The target is a response regulator receiver domain-containing protein from Albimonas.

Target sequence: MTPIPLIALVDDDAPFLRAMESLMRALGWRAEGFSSAEGFLGSTARTEAACIVSDVQMPGMGGMELMRRLAAEGGGAPVILVTARTEARLDEEARAGGALCLLRKPVEPQALIDCVSRALDAA

Starting nanobody, numbered sequentially along the chain: QVQLVETGGGLVQAGGSLRLSCAASGRTISGHFMAWFRQAPGTEREFVALISSSGSPTYADSVKGRFVISRDNDKNMAYLQMNSLKSEDTAIYYCGALDFSGSGDSGFVLDEVYWGQGTQVTVSS

In silico complex, binder last:
């Protein structure tokens, strides 16, 4: 029997962050929201999270840089990126950086569920 | 708003099957995510299954391959088919409806959650 996984959620959009937390908890997972990449990195969730969902563009450190920094620490939980940007090249950039998924805003709840489920299955 | 009533619970032998129904009234549930949770005595409520408004299901690991969630939007119903039941499946099963909207800049927000009163499922060994 495995422990209940923690989903870390990083996004500066407070209403969306709360909605994602609520959805993860409704699915029976633990969830912890962070309004910045720096807040996440300063927390115990950095090493505890089974899956990390991060906005690409945030004040300060963005999600691509966050993902690269976590990879440099010797791997870690799968990363799901979320972006309002529309450039097609971002799919390859996210994949090349090691992201499990790149989700385009506005995010559908189903798309987030599918990606998080995949992340937890790979862990 | 939305009223949810679960039916179909009861006593069943291990290895048996039950089908739970969740009848919604007040509003149509066609735009809602529908979910089943369960709670055994002395435990926290546990996620069982969820089906999106478009019909895509998600299951807890403990029930994958044994349980099937479905919905019938025309009848305003959600269902949980439970097969290969085990004593560990004994619990009160609750139906839930989650009203997500896409009114946020980044995507969805959770507007409302509705829960039923629950139906008892008892699996005897």
């Amino acid at each position: 029997m495995t422990p209940i996984p923690l989903i870390a959620l990083v996004d500066d959009d407070a209403p969306f962050l709360r909605a994602m937390e609520s959805l993860m908890r409704a699915l029976g997972w633990r969830a912890e929201g962070f309004s910045s990449a720096e807040g996440f990195l300063g927390s115990t969730a950095r090493t505890e999270a089974a899956c990390i969902v991060s906005d690409v563009q945030m004040p300060g450190m963005g999600g691509m840089e966050l993902m690269r920094r976590l990879a440099a620490e010797g791997g870690g939980a799968p990363v799901i990126l979320v972006t309002a940007r529309t450039e097609a090249r971002l799919d390859e950039e996210a994949r090349a950086g090691g992201a499990l998924c790149l989700l385009r805003k506005p995010v559908e709840p189903q798309a987030l569920i599918d990606c998080v489920s995949r992340a937890l299955d790979a862990a | 708003q939305v009223q949810l009533v679960e039916t179909g619970g009861g006593l069943v032998q291990a290895g048996g099957s039950l089908r739970l129904s969740c009848a919604a009234s007040g509003r149509t549930i066609s735009g809602h995510f529908m979910a089943w949770f369960r709670q055994a005595p002395g435990t926290e409520r546990e996620f069982v299954a969820l089906i999106s408004s478009s019909g895509s299901p998600t299951y807890a690991d403990s029930v994958k391959g044994r349980f099937v969630i479905s919905r019938d939007n025309d009848k305003n119903m959600a269902y949980l088919q439970m097969n290969s039941l085990k004593s560990e499946d004994t619990a009160i099963y609750y139906c839930g409806a989650l009203d997500f909207s896409g009114s946020g800049d980044s995507g969805f927000v959770l507007d409302e959650v509705y829960w039923g009163q629950g139906t008892q499922v008892t699996v005897s060994s």

All structures and outcomes here are computed predictions, plausible but untested by experiment.

What happens when the binder changes F to L at position 100 and L to Y at 110, both in CDR3? Binding is predicted to weaken. Y110 adds target A19 to its contact with S22, but L100 keeps target P109 while losing L23. Binder S52 also loses its hydrogen bond to target Q110.

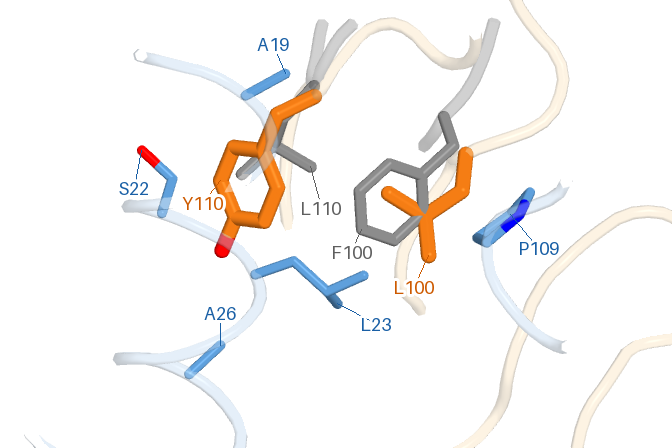
Edits at 100 and 110, old side chains gray and new orange, with target A19, S22, L23 and P109 in blue. Only one of the repeated predictions is pictured each time, with dashes for its possible hydrogen bonds; some don't hold up in repeat predictions, and the text doesn't count them.

How about F to W at position 33, in CDR1, with S to D at 106, in CDR3? This is a poorer predicted binder. W33 adds target Q110, and D106 forms a salt bridge with target K105. However, serine's hydrogen bond to target D13 gives way to a negative charge beside D11 and D13, where repulsion may outweigh the gains.

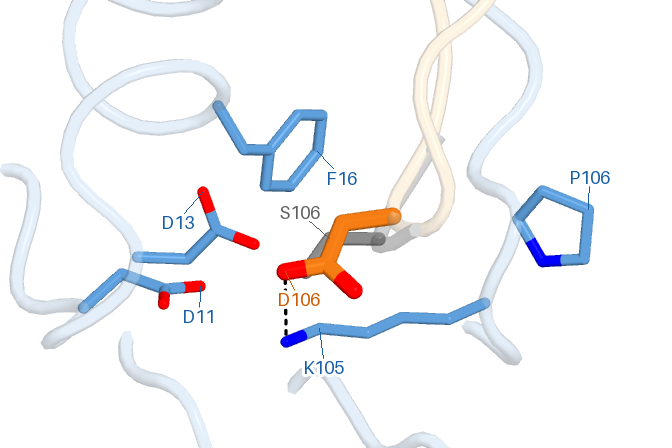
S to D at 106, with target D11, D13 and K105.

Does CDR2 respond to L to A at position 50 and S to Y at 56? Predicted binding is about unchanged, so the baseline stays. A50 still meets target L27, while Y56 gains contact with target I113 and a hydrogen bond to S117, without evident net benefit.

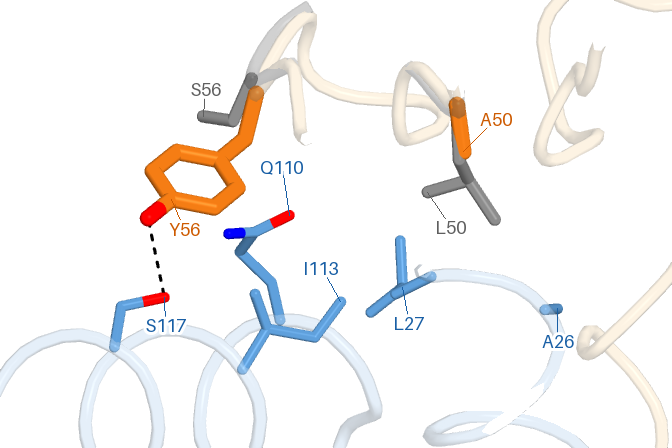
Edits at 50 and 56 near target L27, I113 and S117, with the old binder overlaid on the new pose.

What about F to Y at both positions 100 and 108? The pair is predicted to be severely damaging, and the binder can no longer be placed reliably. Binder F108 had nestled among target F16, A19, M20, L23 and L112, a greasy pocket where burying a hydroxyl is probably costly.

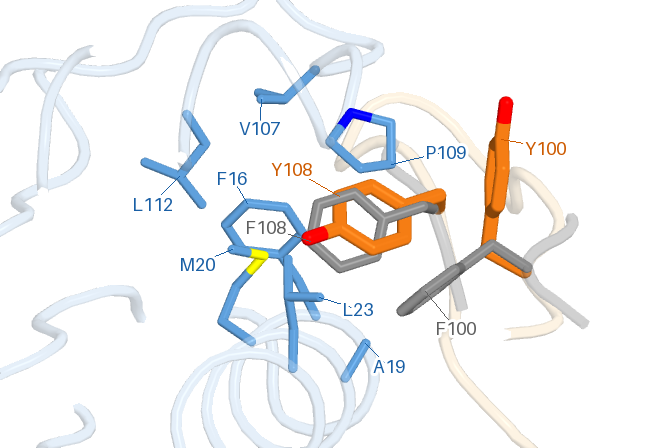
F to Y at 100 and 108, with target F16, M20, L23 and P109.

And F to Y at position 33 with F to I at 100? This round is predicted to strengthen binding and becomes the baseline. Both residues retain target P109; Y33 trades target I113 for Q110, and I100 releases L23. Binder F37, E44 and L50 find new contacts too, so neither edit earns sole credit.

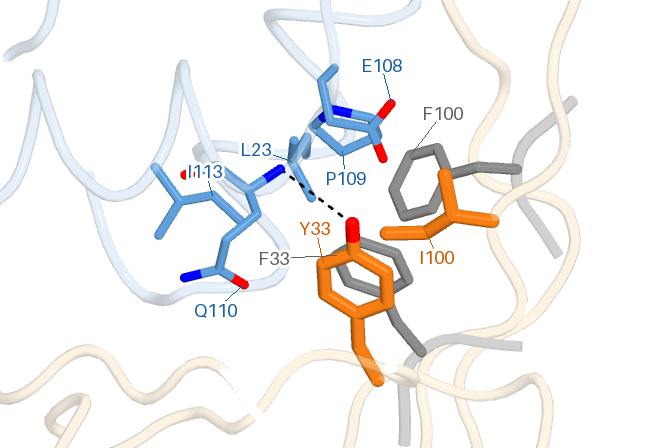
Edits at 33 and 100, with target L23, P109, Q110 and I113.

What comes of H to F at position 32, in CDR1, and D to R at 105, in CDR3? They are predicted to be tolerated, with no gain, and are not kept. Before and after, position 32 has no lasting target contact and 105 only grazes target K105 and P106.

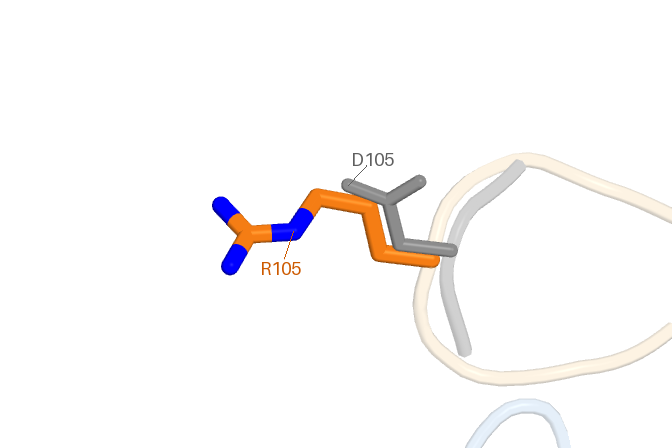
D to R at 105, with no target residue close enough to draw.

How do S to T at position 106 and F to V at 108 fare? Predicted binding weakens sharply, leaving no dependable binding arrangement. Valine is probably too small for F108's pocket, and threonine's branch could disturb the hydrogen bonds from binder S106 to target D13 and the V107 backbone.

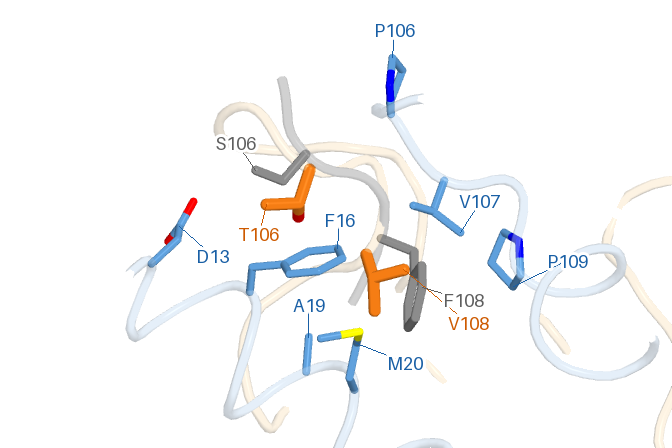
Edits at 106 and 108, with target D13, F16, M20 and V107.

What if CDR3 takes L to A at position 110 and V to A at 113? The result is a much poorer predicted binder. A110 still meets target S22 and adds L23, while 113 still skims target A26. Yet binder F47, S56 and T58 lose contacts, suggesting that the larger side chains help seat the nanobody.

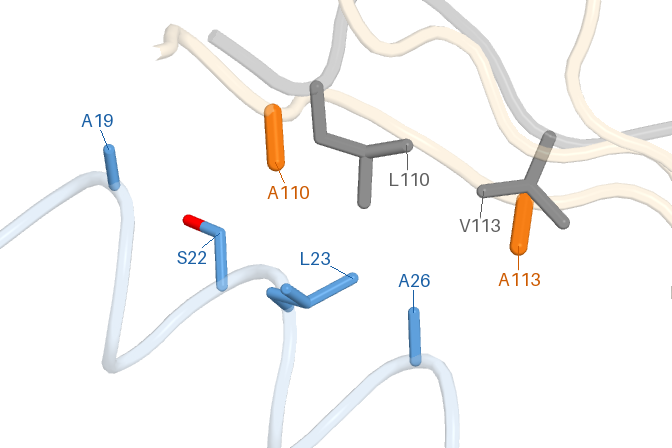
Alanine edits at 110 and 113, with target S22, L23 and A26.

What follows from L to T at position 98 with F to Y at 108? This is predicted to be highly damaging, and no clear placement emerges. Binder L98 had only brushed target L23 and L27. Suspicion again falls on a hydroxyl in F108's pocket, though that edit is not tested alone.

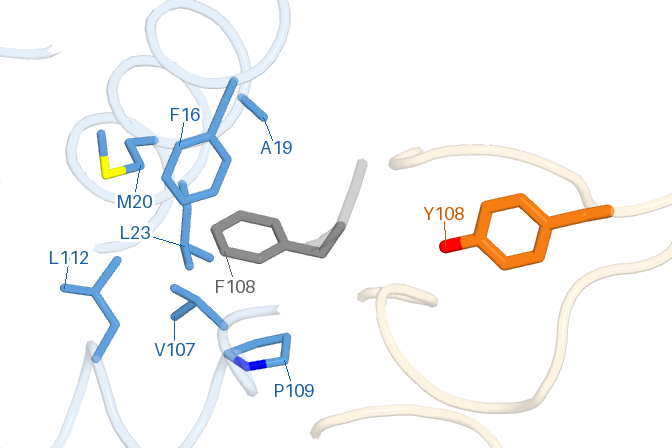
F to Y at 108, overlaid on the earlier pose, with target F16, M20 and L23.

How does CDR2 take L to V at position 50 and P to T at 57? The edits are predicted to be advantageous and are carried forward. V50 keeps target I113, T57 stays marginal, and binder Y33 gains a hydrogen bond to target E108. The benefit may come from the loops settling differently.

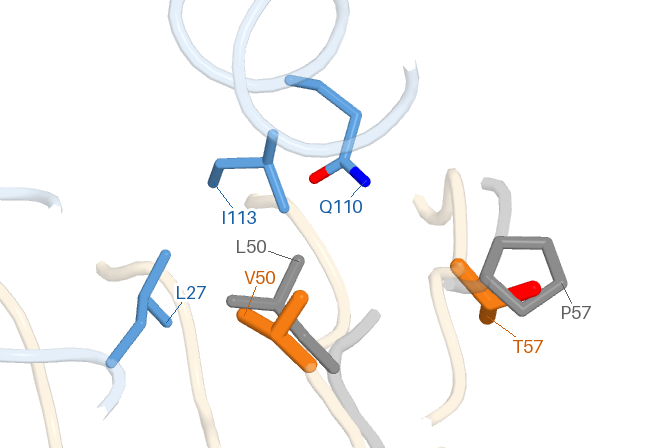
Edits at 50 and 57, with target L27, Q110 and I113.

What does H to F at position 32 do alongside D to V at 105? It gives a better predicted binder and a new baseline. The contacts don't explain why: 32 still has no stable partner, and 105 remains at the fringe of target K105 and P106.

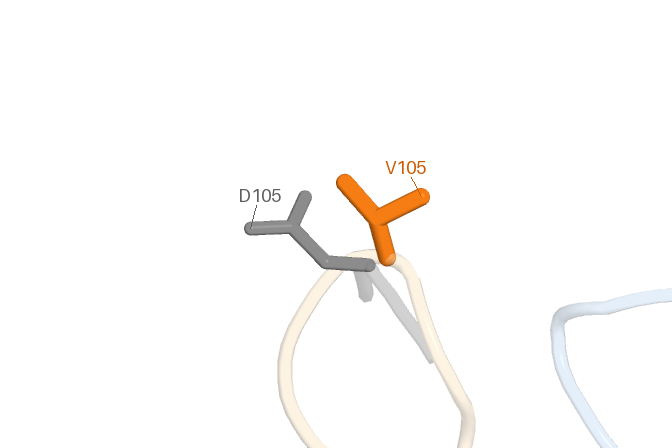
D to V at 105, with no target residue close enough to draw.

What about T to Q at position 58, in CDR2, and V to L at 109, in CDR3? Binding is predicted to weaken greatly. L109 gains target P15, but Q58 loses threonine's hydrogen bonds to target Q110 and D114, and binder Y59 loses its backbone bond to target S117. Glutamine may be too long to sit against this helix.

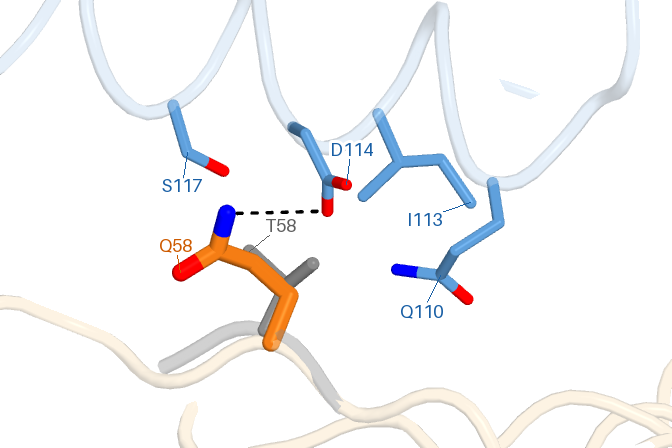
T to Q at 58, with target Q110, I113, D114 and S117.

Do S to T at position 56 and L to I at 110 make a difference? They make a poorer predicted binder. T56 keeps target Q110, and I110 keeps target S22 while adding L23, so the contacts offer no explanation. Both now branch beside the backbone, which might strain their loops.

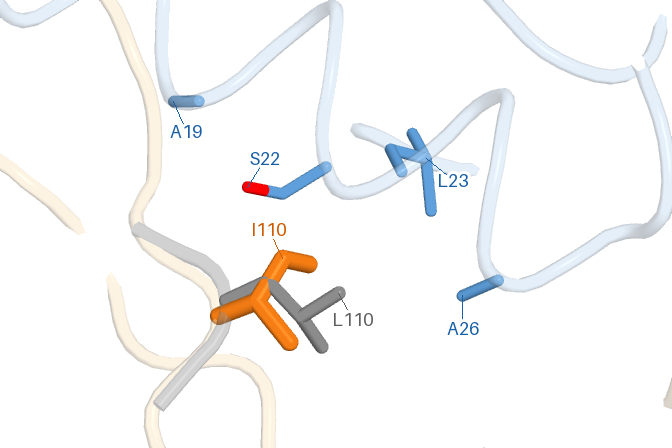
L to I at 110, with target S22 and L23.

What happens with G to P at position 102 and V to D at 105? This round is predicted to strengthen binding, and both edits join the baseline, restoring the original aspartate. Neither position changes its minimal involvement with the target. Proline may stiffen CDR3 in a useful shape.

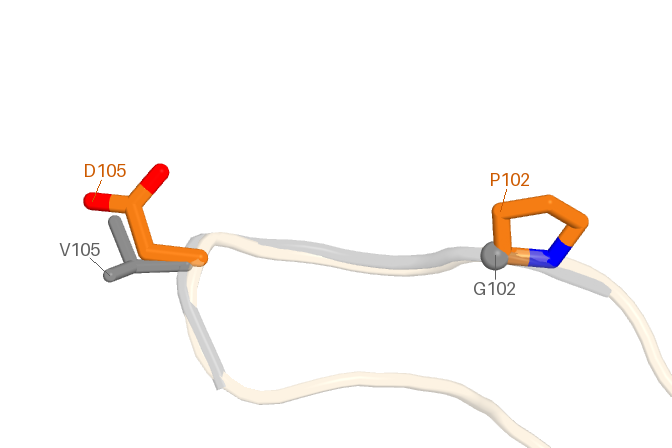
Edits at 102 and 105, with no target residue close enough to draw.

How does S to T at position 56 fare with L to H at 110? The pair is predicted to be very damaging, with no trustworthy placement. T56 did less harm alongside I110, so the more polar histidine probably suits the site beside target S22 poorly.

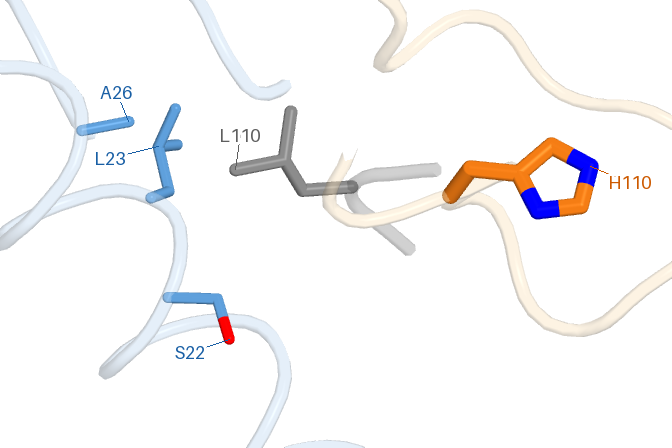
L to H at 110, overlaid on the earlier pose, with target S22, L23 and A26.

And Y to I at position 33 with S to M at 106? Predicted binding weakens. I33 largely withdraws from target P109, Q110 and I113, losing tyrosine's hydrogen bond to the Q110 backbone. M106 reaches target A84 but gives up the hydrogen bonds to D13 and V107. Either loss could matter.

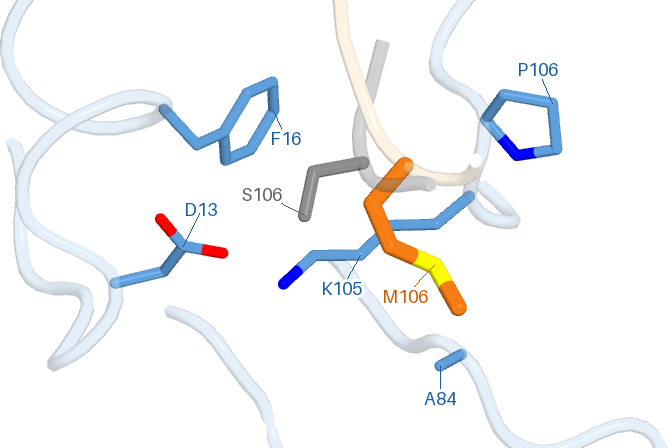
S to M at 106, with target D13, F16, A84 and K105.

What of S to Q at position 106 and L to F at 110? This is a poorer predicted binder. Q106 hydrogen-bonds to target K105 instead of D13, and F110 spreads from target S22 onto L23 and A26. The extra bulk may fit less comfortably despite touching more surface.

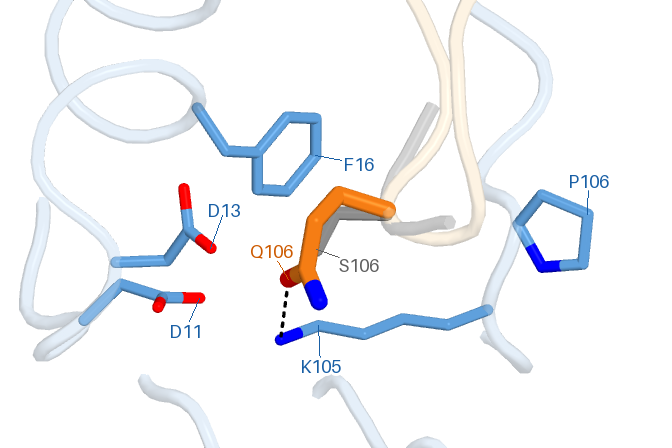
S to Q at 106, with target D13, F16 and K105.

What results from I to F at position 100 and V to D at 113? Binding is predicted to weaken markedly. F100 regains target L23 and D113 still only skims target A26, so contacts explain little. Both rounds replacing binder V113 fare badly, hinting that valine supports the loop, though neither isolates it.

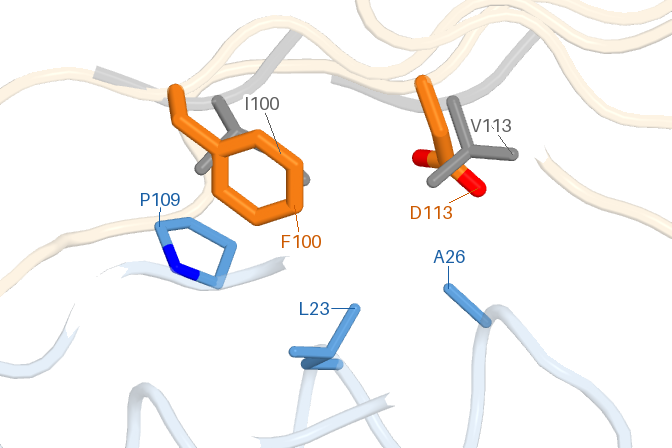
Edits at 100 and 113, with target L23, A26 and P109.

The best design overall, a far better predicted binder than the start, is: QVQLVETGGGLVQAGGSLRLSCAASGRTISGFYMAWFRQAPGTEREFVAVISSSGSTTYADSVKGRFVISRDNDKNMAYLQMNSLKSEDTAIYYCGALDISPSGDSGFVLDEVYWGQGTQVTVSS

It carries H to F at position 32, F to Y at 33, L to V at 50, P to T at 57, F to I at 100 and G to P at 102.

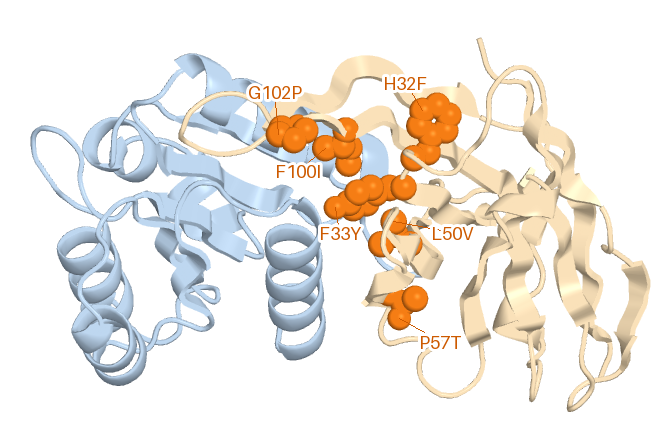
The final complex, with the target pale blue, the binder pale orange and the changed side chains as orange spheres.

For this target, the predictions favor a binder with phenylalanine at 108, filling the hydrophobic pocket around target F16, M20 and L23. Nearby, they favor a small serine at 106, hydrogen-bonded to target D13 and the V107 backbone, and leucine at 110 against target S22. The target helix from P109 to S117 is best met by the binder's aromatic Y33, aliphatic I100 and short, polar T58, while framework F37 and F47 cover target L27.

The predictions also lean toward valine at binder positions 50 and 113 and proline at 102, although paired edits leave individual contributions uncertain. They discourage a hydroxyl or a small side chain at 108, negative charge or bulk at 106, a longer residue at 58, and replacing L110 merely to reach more of the target.